Q: The target is a YdhG-like domain-containing protein from Actinomycetota: MWPPCLATRGWSCQNYVVAKNEVDAYLAGCPQPQRSTLQALRASIKKILPDAEETIYYGVPAYKVEGRGVAGFASFKKHCSYFPMSGSVLVQLPNELAAFVTTKGALQFPIDKPLSHILVKKLIKTRLAEIPSKGR

The starting binder is a nanobody: EVQLVESGGGVVQPGRSLRLSCAASGFTISDYFMHWVRQAPGKGLEWIGWILSDGEIVYNPSLKSLVTISRDDSTNTLYLQMNSLRAEDTAIYYCAREHDGNLDLESAYWGKGTLVTVSS

The two are predicted to dock like this:
């Protein structure tokens, strides 16, 4: 039986179909140019993290490695956002992020200018370095 | 110490509106992602939406037309405005703060909740 797992997670119902289709559905619902911009970001993330779990976490696409959030993103009216899944990633890249608006947990970028693959790789690498390889 | 105190619940008639508050102490509310979640009697948790540290808001699509989240940084308070309330909106409403920039609520700080009862 299919649960009402609309944009849900943590429900005990069904998993694989919702997770796979949810990010496609999220992007299909984004207006242009945000859709194309975020499709480029998604492609970069999947190239860097080919084995990550891709799902919707609290209404936004997110990527987990071994149960830990590593990257996420969202479309908004006047910008897109990248989420490093840690309050300490963005502060470690001050030179690379000097032209962007940031908070501890969110990096804003223009709706029509994808983050470069090189920058996405640095963001993900910085986050992965915070995650213990085993144990905790 | 991190504390979250919800208030503003009570009994309301169907069709009416209600605004819930979440007073935060021990941290600056605009530094974190904040969530509203509810639990109807006999049901699991239902995520309502969150406000990001930069002020952008993401809603559960099934509730988006019914609710508005806002934040007042000068009083360190999160709000949930609910309109056109129906009996199925009867629930305990909680606010929660995420942990350290993570979207996951597994290690979040939770308030004690405020009960909203919608009945004629």
């Amino acid at each position: 039986m299919w649960p009402p797992c609309l944009a849900t997670r943590g429900w005990s119902c069904q998993n694989y179909v919702v997770a796979k289709n949810e990010v496609d559905a999220y992007l299909a619902g984004c207006p242009q140019p945000q859709r194309s911009t975020l499709q480029a970001l998604r492609a970069s993330i999947k190239k860097i993290l080919p084995d990550a779990e891709e799902t919707i976490y609290y209404g936004v696409p997110a990527y987990k490695v071994e149960g830990r959030g590593v990257a996420g993103f969202a479309s908004f009216k006047k910008h897109c956002s990248y989420f490093p899944m840690s309050g300490s990633v963005l502060v470690q890249l001050p030179n690379e992020l000097a032209a962007f608006v940031t908070t501890k947990g969110a990096l804003q970028f223009p709706i029509d200018k994808p983050l470069s693959h090189i920058l996405v790789k640095k963001l993900i690498k910085t986050r992965l370095a915070e995650i213990p390889s085993k144990g905790r | 110490e991190v504390q979250l105190v919800e208030s503003g619940g009570g009994v309301v008639q169907p069709g009416r509106s209600l605004r819930l508050s979440c007073a935060a102490s021990g941290f600056t509310i605009s530094d974190y992602f904040m969530h509203w979640v509810r639990q109807a009697p006999g049901k699991g948790l239902e995520w309502i939406g969150w406000i990001l540290s930069d002020g952008e808001i993401v809603y559960n699509p099934s509730l988006k037309s019914l609710v508005t989240i806002s934040r007042d940084d000068s009083t360190n308070t999160l709000y949930l405005q609910m309109n056109s309330l129906r009996a199925e909106d009867t629930a305990i409403y909680y606010c929660a703060r995420e942990h350290d920039g993570n979207l996951d609520l597994e290690s979040a700080y939770w308030g004690k909740g405020t009960l909203v009862t919608v009945s004629s």

Where does it sit?

A: Against target strands bearing Val60, Phe83 and Gln108, and loops bearing Tyr58, Phe76, Met85 and Lys104. Numbering runs sequentially along each chain, not by an antibody scheme. All structures and binding outcomes here are computed, not measured.

Q: The binder's Asp54 hydrogen-bonds to target Gln108, and its Val58 rests against target Gly59, Val60 and Phe76. How does D54H/V58D alter recognition?

A: Predicted recognition worsens greatly, and no reliable pose emerges. Putting a charge against a nonpolar patch may contribute, but either edit could be responsible.

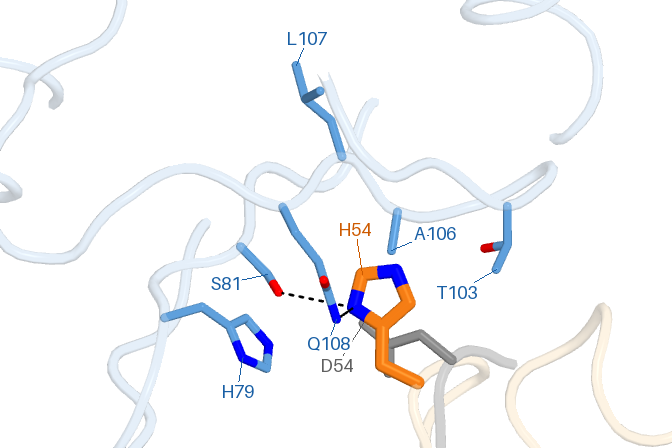
D54H near target His79, Thr103 and Gln108, with the old side chain gray, the new one orange and target residues blue. Each close-up shows one of several predicted models, with close polar atoms joined by dashes; the text goes by what most predictions agree on, which may be fewer bonds.

Q: The binder's Glu56 lies against target Phe76 and His79, while its Gly101 grazes target Met85, Ser86 and Gly87. Would E56K/G101R tighten or loosen the grip?

A: Loosen it, as modelled. The binder shifts, with Lys56 keeping the same neighbours. Arg101 makes a backbone hydrogen bond with target Gly69 but approaches target Arg68. Repulsion is plausible, though the charge reversal at 56 may also matter.

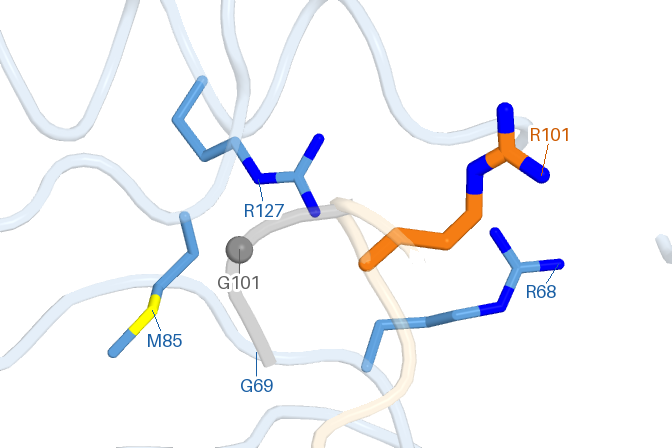
G101R near target Arg68, Gly69 and Met85, with the old binder laid onto the new pose.

Q: Should I expect V58D alone, replacing the valine beside target Gly59, Val60 and Phe76, to leave binding intact?

A: Expect a change for the worse. Asp58 only brushes target Tyr58, the pose moves, and binder Trp50 loses its hydrogen bond to that tyrosine's backbone. Aspartate is costly to strip of water, so it probably suits this nonpolar patch poorly.

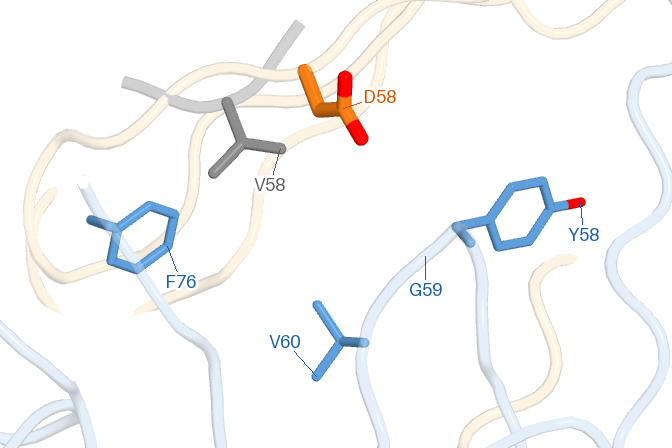
V58D near target Tyr58, Gly59, Val60 and Phe76.

Q: Binder His35 touches target Tyr58, and binder Asp54 bonds to target Gln108. How would an H35K/D54N mutant compare with the baseline?

A: Its predicted affinity is lower. Asn54 keeps the hydrogen bond, whereas Lys35 finds no stable partner. That suggests the lost ring contact matters, without isolating it.

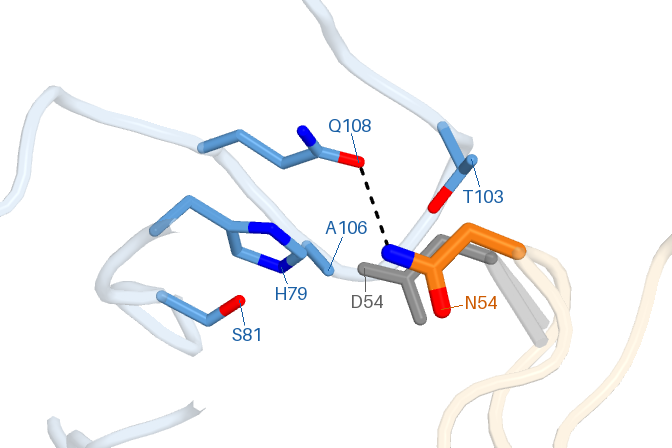
D54N near target His79, Thr103 and Gln108.

Q: E56W replaces the glutamate beside target Phe76 and His79. Which way does binding move?

A: Downward, in the prediction. Trp56 touches both residues and hydrogen-bonds to the histidine, in a shifted pose. These contacts don't explain the decline.

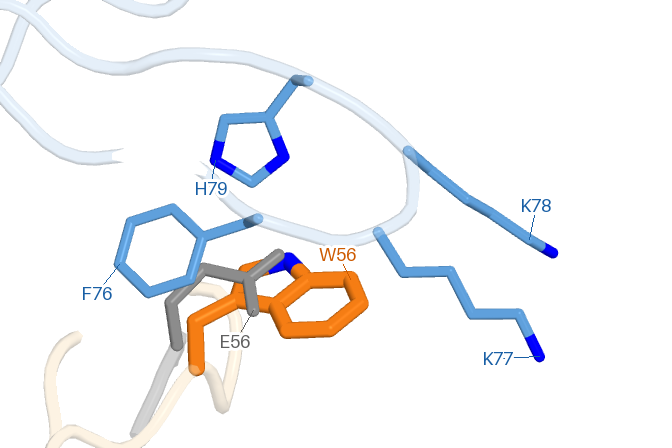
E56W near target Phe76, Lys77, Lys78 and His79.

Q: Binder Gly101 only skims the target's Met85 loop. How does G101V alter recognition?

A: Predicted recognition is about unchanged, so the baseline stays. The binder resettles, with Val101 bonding backbone to backbone with target Gly69. Its Asp31 gains a salt bridge to target Lys104, while its Asp54 releases target Gln108. Gains and losses may cancel.

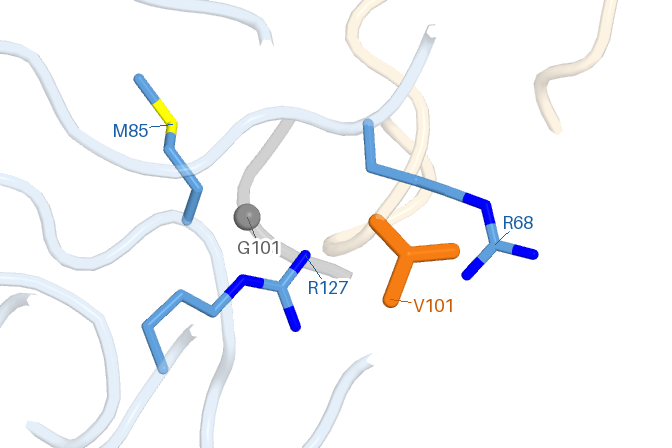
G101V near target Arg68, Met85 and Arg127, with the old binder laid onto the new pose.

Q: Binder Phe33 lies against target Gly105. Would F33D/G101L, which also replaces that lightly engaged glycine at 101, tighten or loosen the grip?

A: It is predicted to loosen it greatly, leaving no dependable pose. An aromatic ring can lie close over a glycine, and a charged aspartate is probably a poor substitute, though this mutant cannot separate the edits.

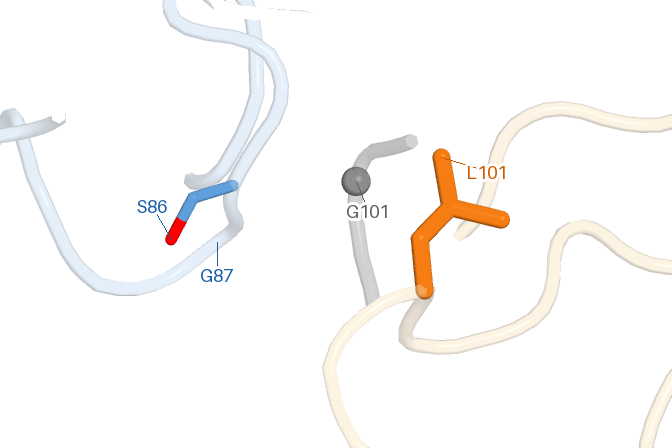
G101L near target Ser86 and Gly87, with the mutant laid onto the earlier design's pose.

Q: Binder Tyr32 hardly reaches target Lys104. Should I expect Y32F to leave binding intact?

A: Expect it roughly intact, and the edit is not kept. Phe32 is similarly peripheral, so the hydroxyl seems to add little in this pose.

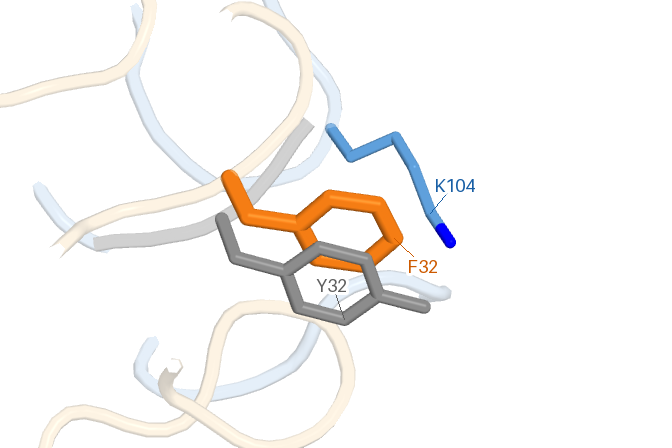
Y32F near target Lys104.

Q: Imagine only H35D, replacing the ring against target Tyr58. How would affinity compare?

A: It is computed to be lower than the baseline's. Asp35, like lysine earlier, makes no lasting contact. Since both charges lose the contact, the fit of histidine's ring is probably what counts.

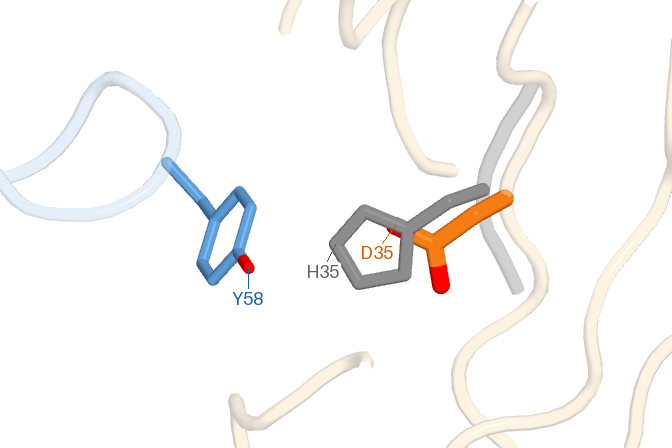
H35D near target Tyr58.

Q: Binder Asp100 shares a backbone hydrogen bond with target Gly87. Which way does D100S move binding?

A: Neither way appreciably, by prediction, so aspartate stays. Ser100 merely grazes that loop, and the shifted binder loses its bond to target Gln108. A new salt bridge from binder Asp31 to target Lys104 may compensate.

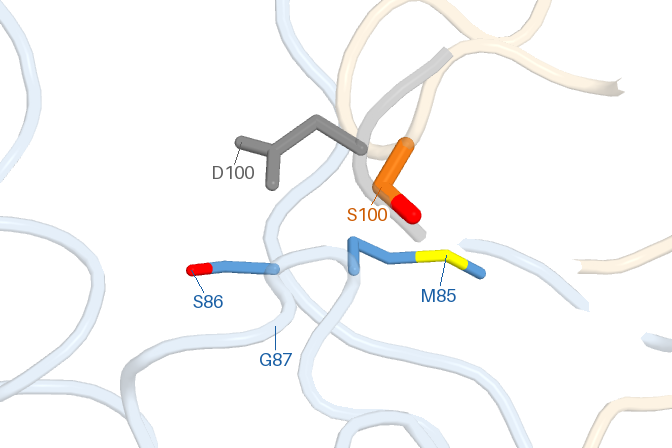
D100S near target Met85, Ser86 and Gly87, with the old binder laid onto the new pose.

Q: Binder Ser53 touches and hydrogen-bonds to target Thr103. How does S53T alter recognition?

A: Predicted recognition improves, and this mutant becomes the baseline. Thr53 keeps that bond and adds one to the backbone of target Lys104. Threonine retains the hydroxyl, and its extra methyl may hold it in a useful orientation.

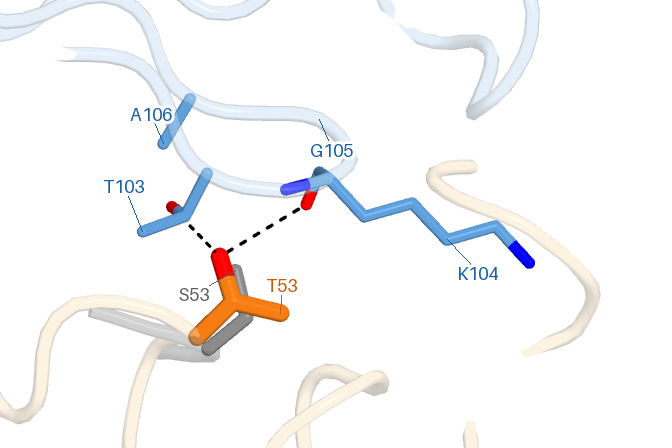
S53T near target Thr103, Lys104, Gly105 and Ala106.

Q: Would D54E, lengthening the side chain that bonds to target Gln108, tighten or loosen the grip?

A: Loosen it, as modelled. Glu54 bonds to target His79 and Ser81 instead, and binder Thr53 loses its link to target Lys104. The longer reach seems to disturb the neighbouring hydrogen bonds.

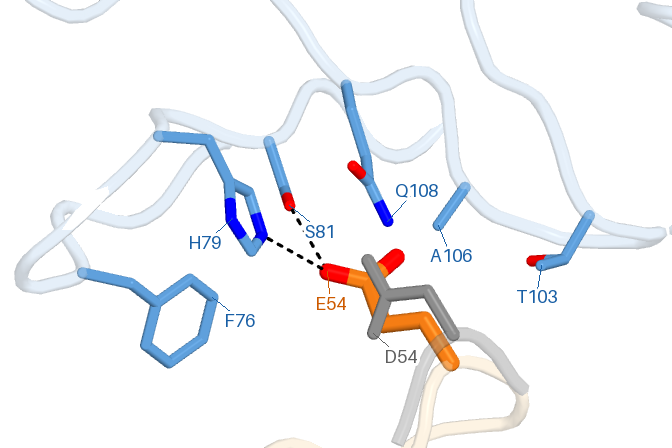
D54E near target His79, Ser81 and Gln108.

Q: In this baseline, binder Gly101 has a backbone hydrogen bond with target Ser86. Should I expect G101L alone to change binding?

A: Yes, it is predicted to improve, and the edit joins S53T in the baseline. Leu101 settles against target Met85. In the shifted pose, binder Phe33 meets target Phe83 and binder Asp31 forms a salt bridge with target Lys104, though Thr53 loses its bond to that lysine. Added nonpolar contact may explain the gain. This also casts suspicion on F33D in the earlier pair, although that mutant lacked S53T.

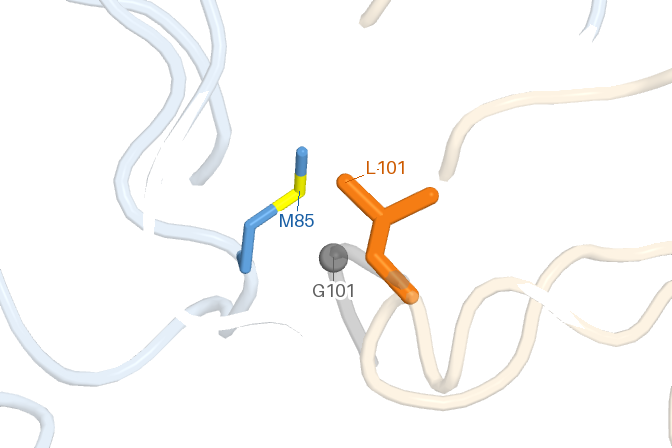
G101L near target Met85, with the old binder laid onto the new pose.

Q: Binder Leu101 touches target Met85, and binder Leu103 touches target Tyr57, Lys64, Gly69 and Met85. How would L101N/L103I compare with the baseline?

A: Its predicted affinity is higher, and both edits carry forward. The pose shifts, Asn101 hydrogen-bonds to the backbone of target Lys104, and Ile103 nestles among target Tyr57, Tyr58, Val60, Phe83 and Met85. Binder Tyr32 and Thr53 also bond to that lysine, while the Asp31 salt bridge goes. Better nonpolar fit and new hydrogen bonds may both help, so neither edit gets sole credit.

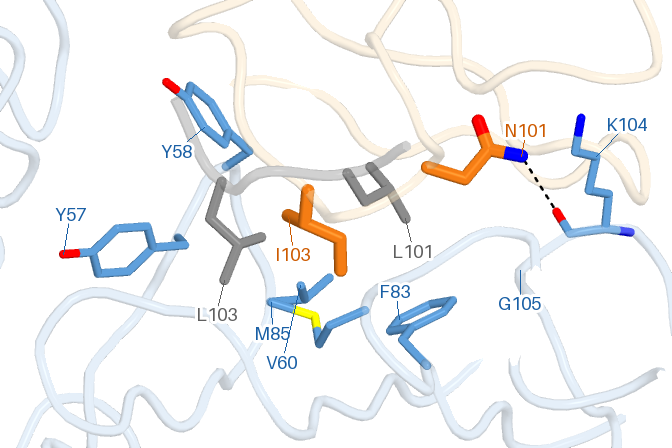
L101N/L103I near target Tyr58, Phe83, Met85 and Lys104, with the old binder laid onto the new pose.

Q: Binder Thr53 hydrogen-bonds to target Thr103 and the backbone of target Lys104. Which way does T53L move binding?

A: Sharply downward, in the prediction. Leu53 contacts target Phe83 and Gly105, and bonds to target Thr103 through its own backbone. The pose moves, and binder Tyr32 loses its bond to target Lys104. Nonpolar bulk apparently cannot replace the hydroxyl.

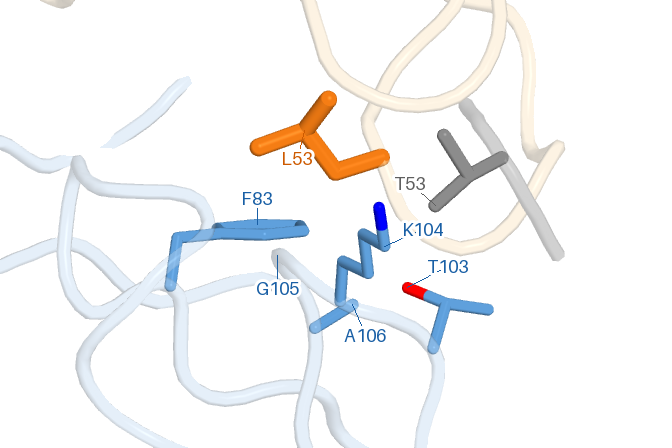
T53L near target Phe83, Thr103, Lys104 and Gly105.

Q: Which design is best overall?

A: S53T/G101N/L103I, predicted to bind far better than the start, with a confidently modelled interface: EVQLVESGGGVVQPGRSLRLSCAASGFTISDYFMHWVRQAPGKGLEWIGWILTDGEIVYNPSLKSLVTISRDDSTNTLYLQMNSLRAEDTAIYYCAREHDNNIDLESAYWGKGTLVTVSS

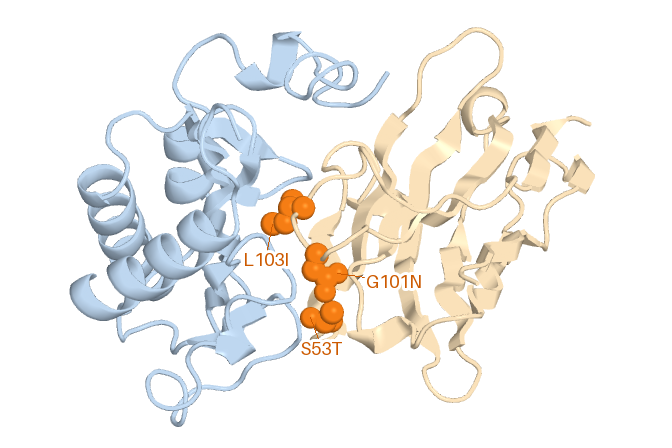
The final complex, with the target pale blue, the binder pale orange and side chains differing from the start as orange spheres.

Q: What does this target want from a binder?

A: The predictions favor nonpolar and ring contacts around target Tyr58, Val60, Phe76, Phe83 and Met85. Binder His35, Val58 and Ile103 supply them, alongside the unedited Trp47, Trp50, Leu52 and Leu105.

Along the target's stretch from Thr103 to Gln108, they favor closely fitted polar side chains: the binder's small hydroxyl-bearing Thr53, its short Asp54 and, at least together with Ile103, its Asn101. Binder Phe33 is probably worth keeping against target Gly105, as is Glu56 beside target His79. Binder positions 32 and 100 tolerate the edits tried in the starting design.

The predictions argue against aspartate at binder position 58, either charge at 35, leucine at 53, glutamate at 54 and tryptophan at 56. Less certainly, they disfavor aspartate at 33 and a positive charge at 101 near target Arg68.